# Mutating a nanobody against a gammaproteobacterial oxidoreductase

The starting design was a 115-residue nanobody, modelled against a helix-and-loop surface of an NAD(P)-dependent oxidoreductase from Gammaproteobacteria (possibly just one domain of the enzyme). All structures and binding effects here were computed, not measured.

Target sequence: MTHRQKKIGFIGIGLMGKPMCLRLLAAGFSVTVWNRSAAKLKPVLDAGATAATSVADLVRQSDVLLLCLADTAVVEMISRTQIFPHVTANTLMIDLSSIAPEATRQLADEAQQVGARWVDAPVSGGTKGAESGTLAIMAGG

Starting nanobody: QVQLQESGGGLVQAGGSLRLSCAVSGITDDDYYGYWYRQAPGKQRELVAIIARDVPPYYADSAKGRFTISRDNTKNTVYLQMDNLKPEDTAVYYCNAYIDDEHYWGQGTQVTVSS

A model of the two together, with the target as the first chain:
């Protein structure tokens, strides 16, 4: 199984999420995207991404979910109300957001309870470093 | 140019209700995250609720079942309906909007709940 067979859902196409999504598309991944402001999706759609109509629908069709969202509160909201209810047993969640460490621990525990894995890979140390780490995680399977 | 103006705070007896309003102006995109936070004296500011387009509202545990966040898109106003108020709800309540990768804060409105 190669990482190009994994269906990627990318939630959050803002200042930091856009360049990461574009790099995944350039690397040949199939990426479905969602953003609160749908207008921000145009650059990644032009680059070959598919828009989801809802976070729930994106979650149901994805093997790997990447999150790059505004703050701790939004990551908690989206995860608890839109992601966890729809996760399958093999879903890998990679959080690129910069959120409070206690929130990360709580969300990782909650993900495990629904059969998912949560990995924290914030882009705060630079988008290239986060991109390399994320790609390595996905390649290792 | 983005400005947030809270109103509706005041003094209320325990068990009472208040409705806070946050008028959001100076925006060109009405697709933003709206937040209510609160801060009691000597405590950290804490989330109360979040509202956004096309997702259900989200509440902190302390607010669930008692508070309702809503918005009126024609007025660009975010509301917090607070029912069954308790003395521990006493705090300065702040509106926040996350627009174009930035957070904007209101000045806060005082809510005081007497026993």
């Amino acid at each position: 199984m190669t990482h190009r067979q994994k269906k990627i859902g990318f939630i959050g196409i803002g200042l930091m999420g856009k360049p990461m999504c574009l790099r995944l598309l350039a690397a040949g991944f199939s990426v479905t995207v969602w953003n609160r402001s749908a207008a921000k999706l145009k650059p990644v759609l032009d680059a070959g991404a598919t828009a989801a109509t809802s976070v729930a629908d994106l979650v149901r069709q994805s093997d790997v979910l990447l999150l790059c969202l505004a703050d701790t509160a939004v990551v908690e909201m989206i995860s608890r109300t839109q992601i966890f209810p729809h996760v399958t047993a093999n879903t890998l969640m990679i959080d690129l957001s910069s959120i409070a460490p206690e929130a990360t621990r709580q969300l990782a525990d909650e993900a495990q309870q629904v059969g998912a894995r949560w990995v924290d890979a914030p882009v705060s140390g630079g988008t290239k470093g986060a991109e390399s780490g994320t790609l390595a995680i996905m390649a290792g399977g | 140019q983005v400005q947030l103006q809270e109103s509706g705070g005041g003094l209320v007896q325990a068990g009472g209700s208040l409705r806070l309003s946050c008028a959001v102006s100076g925006i060109t995109d009405d697709d933003y995250y709206g937040y209510w936070y609160r801060q009691a004296p000597g405590k950290q500011r804490e989330l109360v609720a979040i509202i956004a387009r096309d997702v259900p509202p989200y509440y902190a545990d302390s607010a669930k079942g008692r508070f309702t966040i809503s918005r009126d898109n024609t007025k660009n106003t975010v509301y917090l309906q607070m029912d069954n108020l308790k003395p521990e709800d006493t705090a300065v309540y702040y509106c926040n909007a996350y627009i174009d990768d930035e957070h904007y804060w209101g000045q806060g409105t005082q809510v005081t709940v007497s026993s």

Numbering is sequential along each chain, with no antibody scheme. CDR1 reached from the target's R36 and S37 across to its D71, V74 and M77. CDR2 and the framework residue L47 lay along the target's A73 to Q82 stretch, while CDR3 met its L15, K40, A70 and D71. Every mutation was in the binder, and each variant was built on and compared with the best design so far, called the reference.

## CDR1 and CDR2 along the target's loop and helix

The first variant combined D31I, P56I and Y58E. D31 had contacted the target's R36 and S37, P56 had grazed its M77 and Q82, and Y58 had lain against its E76, M77 and R80, hydrogen bonding to the last. Following these mutations, predicted binding was reduced. E58 formed a salt bridge with target R80, but I31 found no steady partner and I56 made only glancing contact. The new charge pair apparently could not offset the losses.

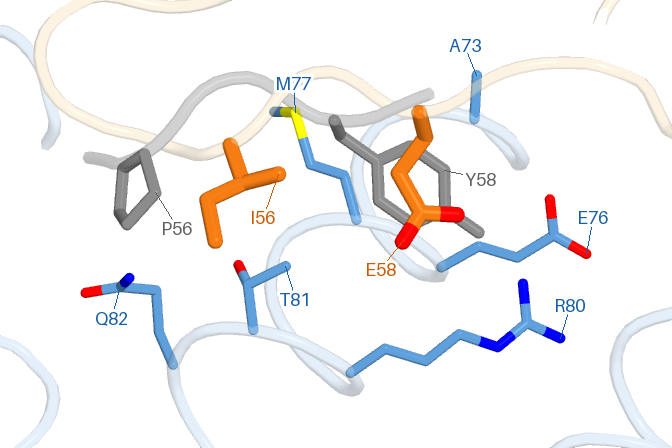
Y58E and P56I near target E76, M77, R80 and T81, with old side chains gray, new ones orange and target residues blue. Each close-up shows one of several predicted models, with close polar atoms joined by dashes; the discussion ignores those that don't recur across predictions.

Next came Y32T with Y33F. Y32 had only brushed target R36, whereas Y33 had packed against target R36, V74 and M77. Our model estimated that the pair diminished binding. F33 kept the same neighbors and T32 stayed peripheral, so the contacts did not explain the drop.

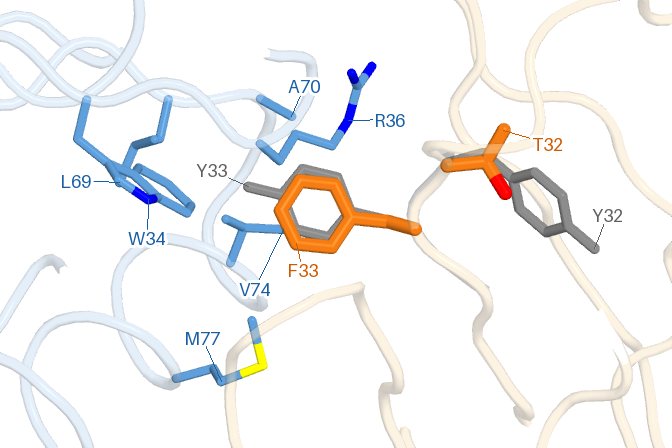
Y33F and Y32T beside target R36, V74 and M77.

Y32I and Y33K changed the same two tyrosines. With these, the complex was expected to be far less stable, and no reliable binding mode emerged. Putting a charged lysine against the nonpolar target residues V74 and M77 was a plausible cause, though it was not tested alone.

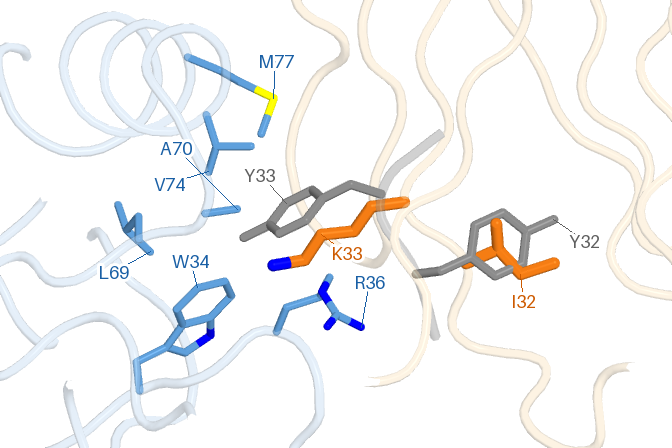
Y33K and Y32I, overlaid on the earlier design's pose, near target R36, V74 and M77.

Y58N removed the ring lying against target E76, M77 and R80, and H103R replaced a histidine hydrogen bonded to target D71. Judged against the reference, the predicted hold was firmer, and this became the new reference. R103 formed a salt bridge with target D71, N58 kept only the target M77 contact, and the binder's I50 and P56 picked up target V74 and T81, respectively. Arginine's positive charge suits an aspartate partner and may have helped, but the two mutations could not be separated.

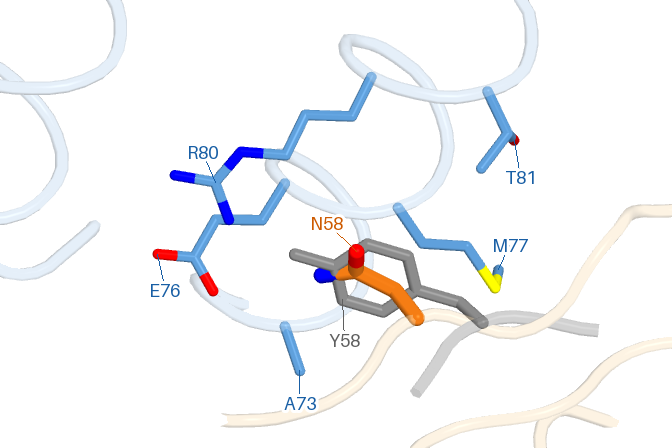
Y58N near target E76, M77 and R80.

Y98T shortened a CDR3 residue that had rested on target A70. Following this mutation, predicted binding was essentially unaltered, so the reference stayed. T98 only skimmed target A70 and D71, suggesting that the aromatic ring had contributed little.

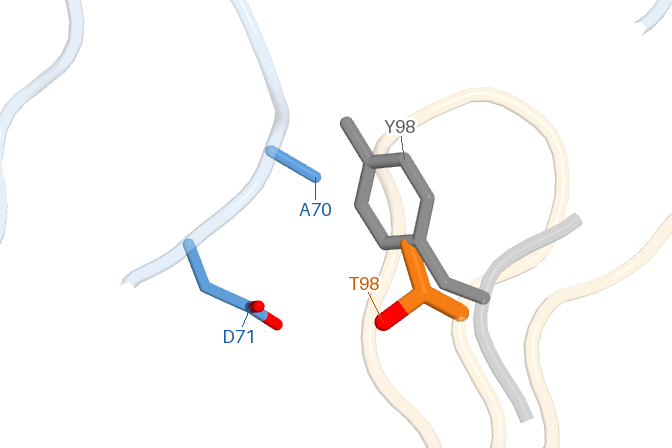
Y98T beside target A70 and D71.

D31L, Y35N and P56N came together. In the current reference, D31 had a salt bridge to target R36, Y35 hydrogen bonded to target D71 and packed on its A73, and P56 touched target T81. Our model estimated that the trio greatly diminished binding, and it gave no trustworthy pose. Leucine cannot pair with arginine, and asparagine was probably too short to stand in for Y35, so several losses may have added up.

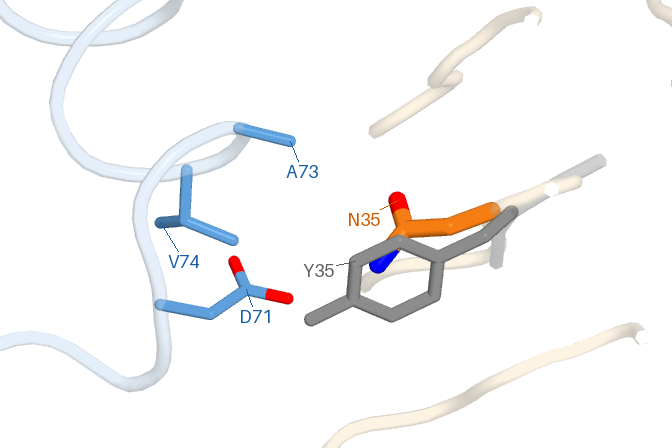
Y35N near target D71, A73 and V74.

V55M lengthened a binder side chain that had touched target M77 and Q82. The complex was predicted to be more stable, and the mutation was carried forward. M55 kept target Q82 and traded target M77 for W34 and I78. This gain belonged to a single mutation, most likely because the flexible methionine reached nonpolar surface that valine could not.

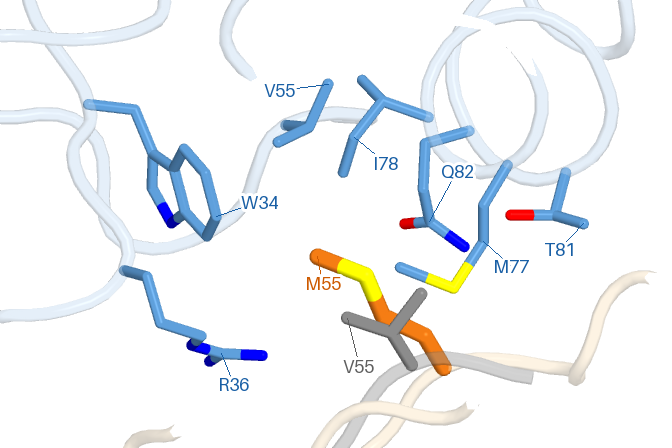
The binder's V55M among target W34, M77, I78 and Q82.

## Around the target's R36, K40 and D71

The next variant carried D31N, A52S and Y98N. D31 had paired with target R36, A52 had barely reached target R36 and M77, and Y98 had sat on target A70. Its computed hold was firmer than the reference's, and all three mutations were kept. N31 hydrogen bonded to the backbone of target R36, N98 bonded to that arginine through both backbone and side chain, and the binder's D101 gained a salt bridge to it. S52 settled against target M77. The polar network around the arginine was the likely benefit, though no single mutation could be credited.

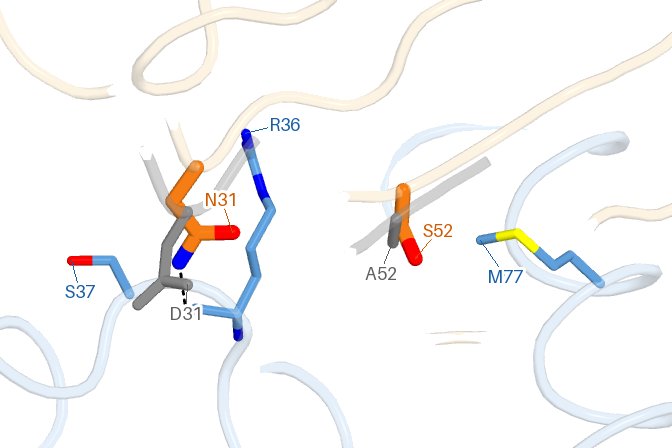
D31N and A52S near target R36, S37 and M77.

Y35K, I99T and D101Y altered the tyrosine bonded to target D71, an isoleucine just touching target R36, and the aspartate bridging target R36 and K40. Following these mutations, predicted binding was sharply reduced. K35 made a salt bridge with target D71, Y101 packed on target G14, L15 and K40, and the binder's D29 and D100 paired with target R36. However, D101's salt bridges were gone and both N31 and N98 lost contacts with that arginine. The new charge pairs seemed a poor substitute for the earlier arrangement.

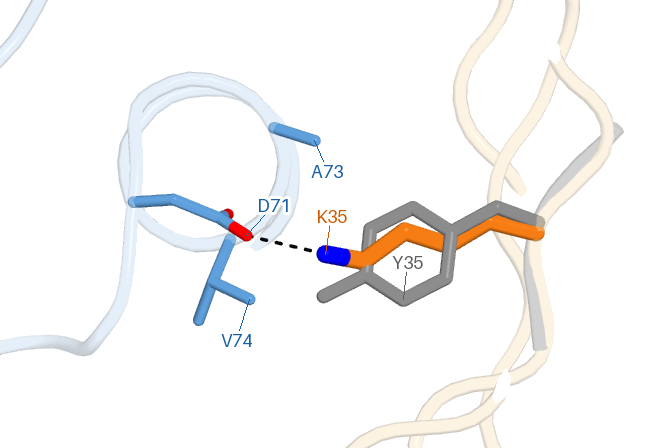
Y35K near target D71, A73 and V74.

N31L and D101H replaced the asparagine bonded to the backbone of target R36 and the aspartate paired with target R36 and K40. Our model estimated a large loss of binding. L31 had no lasting contact, H101 hardly reached target K40, and the binder's N98 lost a hydrogen bond to target R36. This basic patch appeared to need its polar and acidic partners.

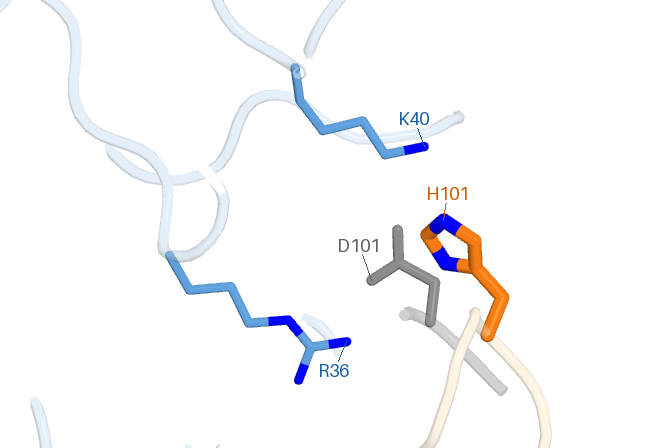
D101H near target R36 and K40.

N31G, Y35R and N58F changed residues contacting target R36, D71 and M77, respectively. The complex was expected to be much less stable and could not be placed with confidence. Arginine might look like a natural partner for target D71, but here it would also have put charge beside the target's nonpolar A73 and V74. The other mutations may have shared the blame.

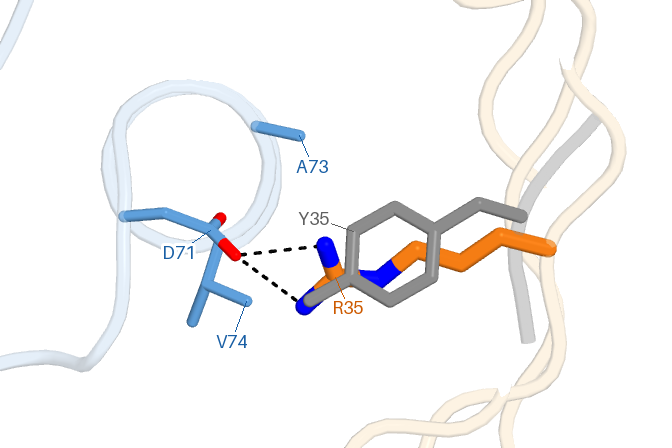
Y35R beside target D71, A73 and V74.

Y32M, Y33L and Y35L removed the CDR1 rings that had grazed target R36, covered target R36, V74 and M77, and bonded to target D71, respectively. Against the reference, the predicted hold was far looser. M32 stayed marginal, L33 lost target V74, and L35 lost target D71 and scarcely met A73. The binder's N31, N98 and D101 also shed contacts. Hydrophobicity alone did not seem to replace the shape and hydrogen bonding of tyrosine.

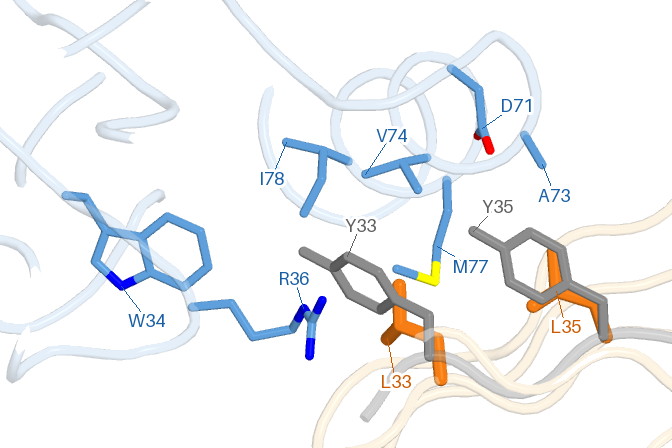
Y33L and Y35L near target R36, D71, A73, V74 and M77.

S52R enlarged the small residue resting on target M77. Following this single mutation, predicted binding was reduced. R52 packed on target W34 instead. Losing the snug methionine contact, or bringing positive charge near target R36, could have been responsible.

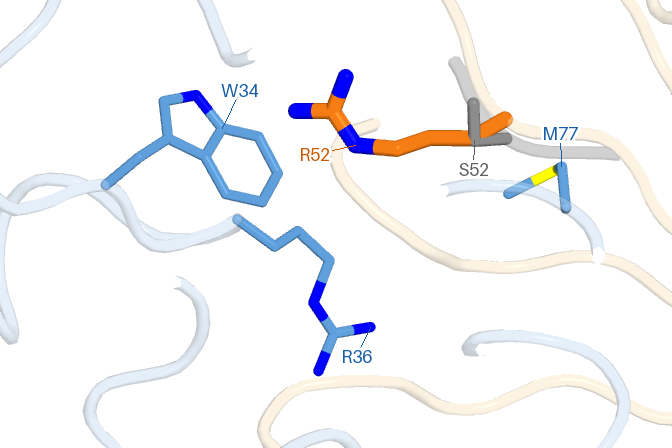
S52R near target W34, R36 and M77.

D100Q neutralized an aspartate that formed a salt bridge with target K40. Our model estimated no real change in binding, and the reference was retained. Q100 lost the bridge and merely brushed target R36. The interaction was presumably dispensable because the binder's D101 still paired with that lysine.

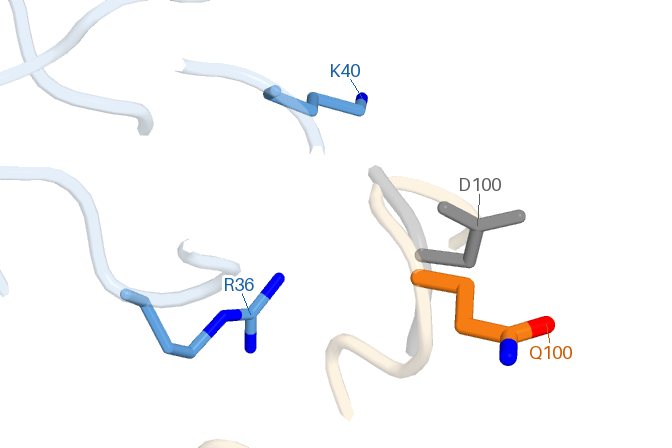
D100Q near target R36 and K40.

## The D71 to M77 face of the target and its edges

Y35F removed the hydroxyl bonded to target D71, while S52Y and N58S changed residues touching target M77. With all three, the complex was predicted to be far less stable. F35 packed on target A73 and V74 but lost D71, Y52 shifted to target R36 and bonded to its backbone, and S58 kept target M77. The missing hydroxyl and the added bulk at position 52 were both reasonable suspects.

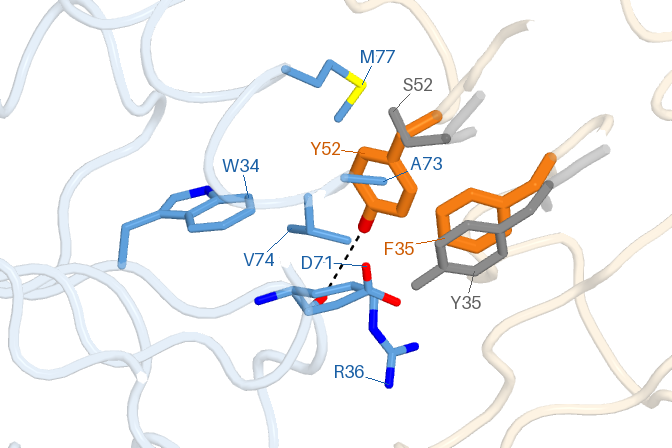
Y35F and S52Y near target R36, D71, A73, V74 and M77.

N31L and Y35R, at the residues bonded to target R36 and D71, were combined with I50F, where isoleucine had nestled against target A73, V74 and M77. The computed hold was much looser than the reference's, with no dependable pose. Beyond the changes to those hydrogen bonding groups, phenylalanine may have crowded a spot that isoleucine already filled.

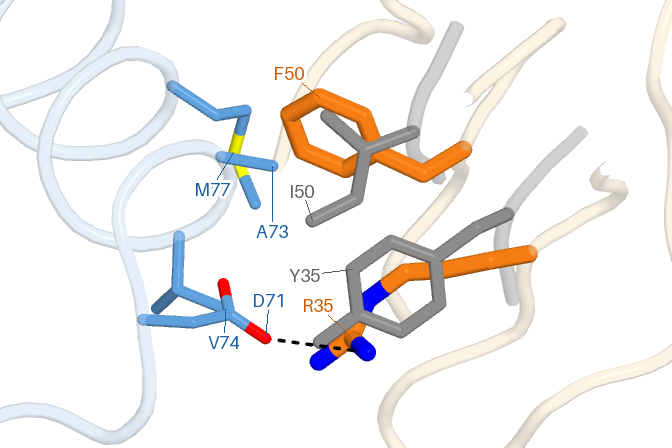
Y35R and I50F near target D71, A73, V74 and M77.

Y33F, P56I and N98W changed the ring over target R36, V74 and M77, the proline on target T81, and the asparagine bonded to target R36. Following these mutations, predicted binding fell steeply and the pose was uncertain. Tryptophan could have disrupted the network around the arginine, but Y33F and P56I had each appeared in weaker variants before, so the cause stayed open.

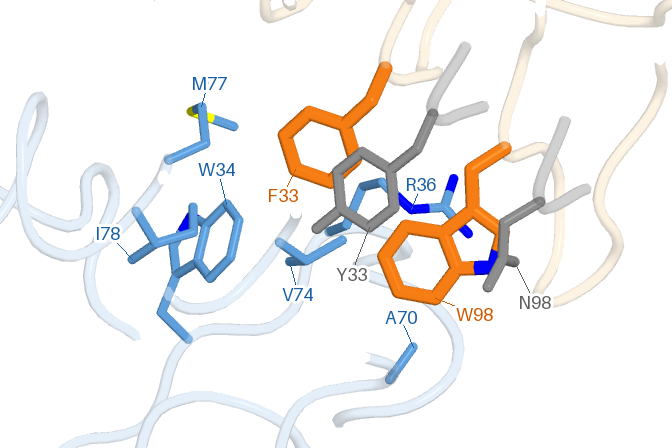
Y33F and N98W near target R36, A70, V74 and M77.

N31H, Y32H and Y35R replaced the asparagine bonded to target R36, the tyrosine skimming it, and the tyrosine bonded to target D71. Our model estimated greatly diminished binding, again without a convincing pose. Every replacement of Y35 had now accompanied a large predicted loss, which suggested an important role, although it was never mutated alone.

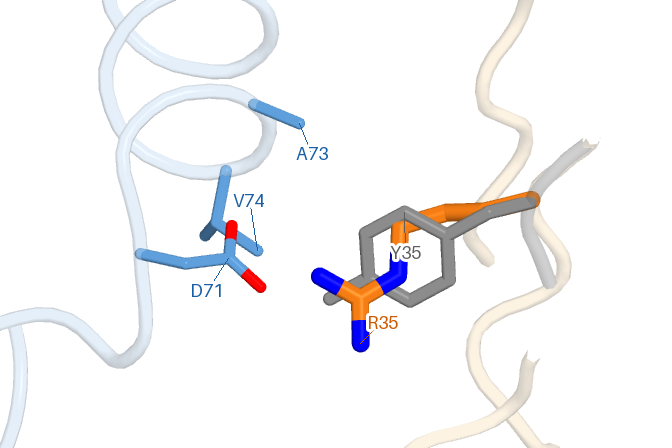
Y35R, overlaid on the earlier design's pose, near target D71, A73 and V74.

## The whole interface

The best design carried D31N, A52S, V55M, Y58N, Y98N and H103R. It was predicted to bind far better than the start, with a confidently modelled interface.

Final nanobody: QVQLQESGGGLVQAGGSLRLSCAVSGITDDNYYGYWYRQAPGKQRELVAIISRDMPPNYADSAKGRFTISRDNTKNTVYLQMDNLKPEDTAVYYCNANIDDERYWGQGTQVTVSS

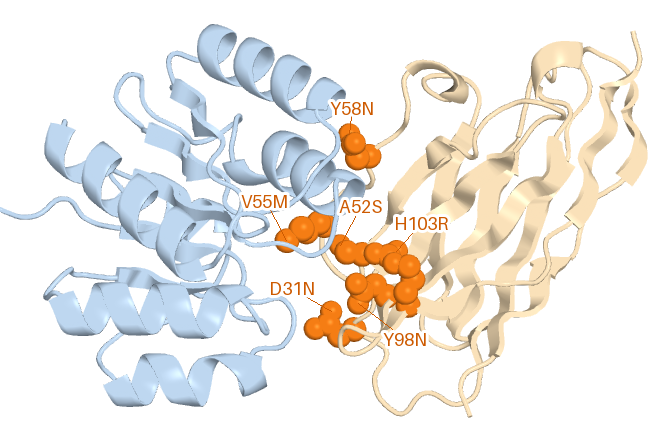
The final complex, with the target pale blue, the binder pale orange and side chains differing from the start as orange spheres.

The predictions favored close nonpolar packing on the target's A73, V74 and M77, supplied by the binder's Y33, Y35, L47 and I50, with small polar residues at binder positions 52 and 58. Methionine at binder position 55, reaching target W34 and I78, was the only gain isolated to one mutation.

Around that core, they favored matched polar partners. The target's R36 and K40 were best served by the binder's N31, N98 and D101, while the charge on D100 looked optional. The target's D71 was best met by the hydroxyl of binder Y35 and the positive charge of binder R103.

On mostly combined evidence, the predictions argued against replacing the binder's Y33 or Y35, putting a hydrophobic residue at 31, or removing the acid at 101. They also disfavored a large side chain at binder position 52. An added salt bridge was no guarantee of better predicted binding when existing packing and hydrogen bonds were lost along the way.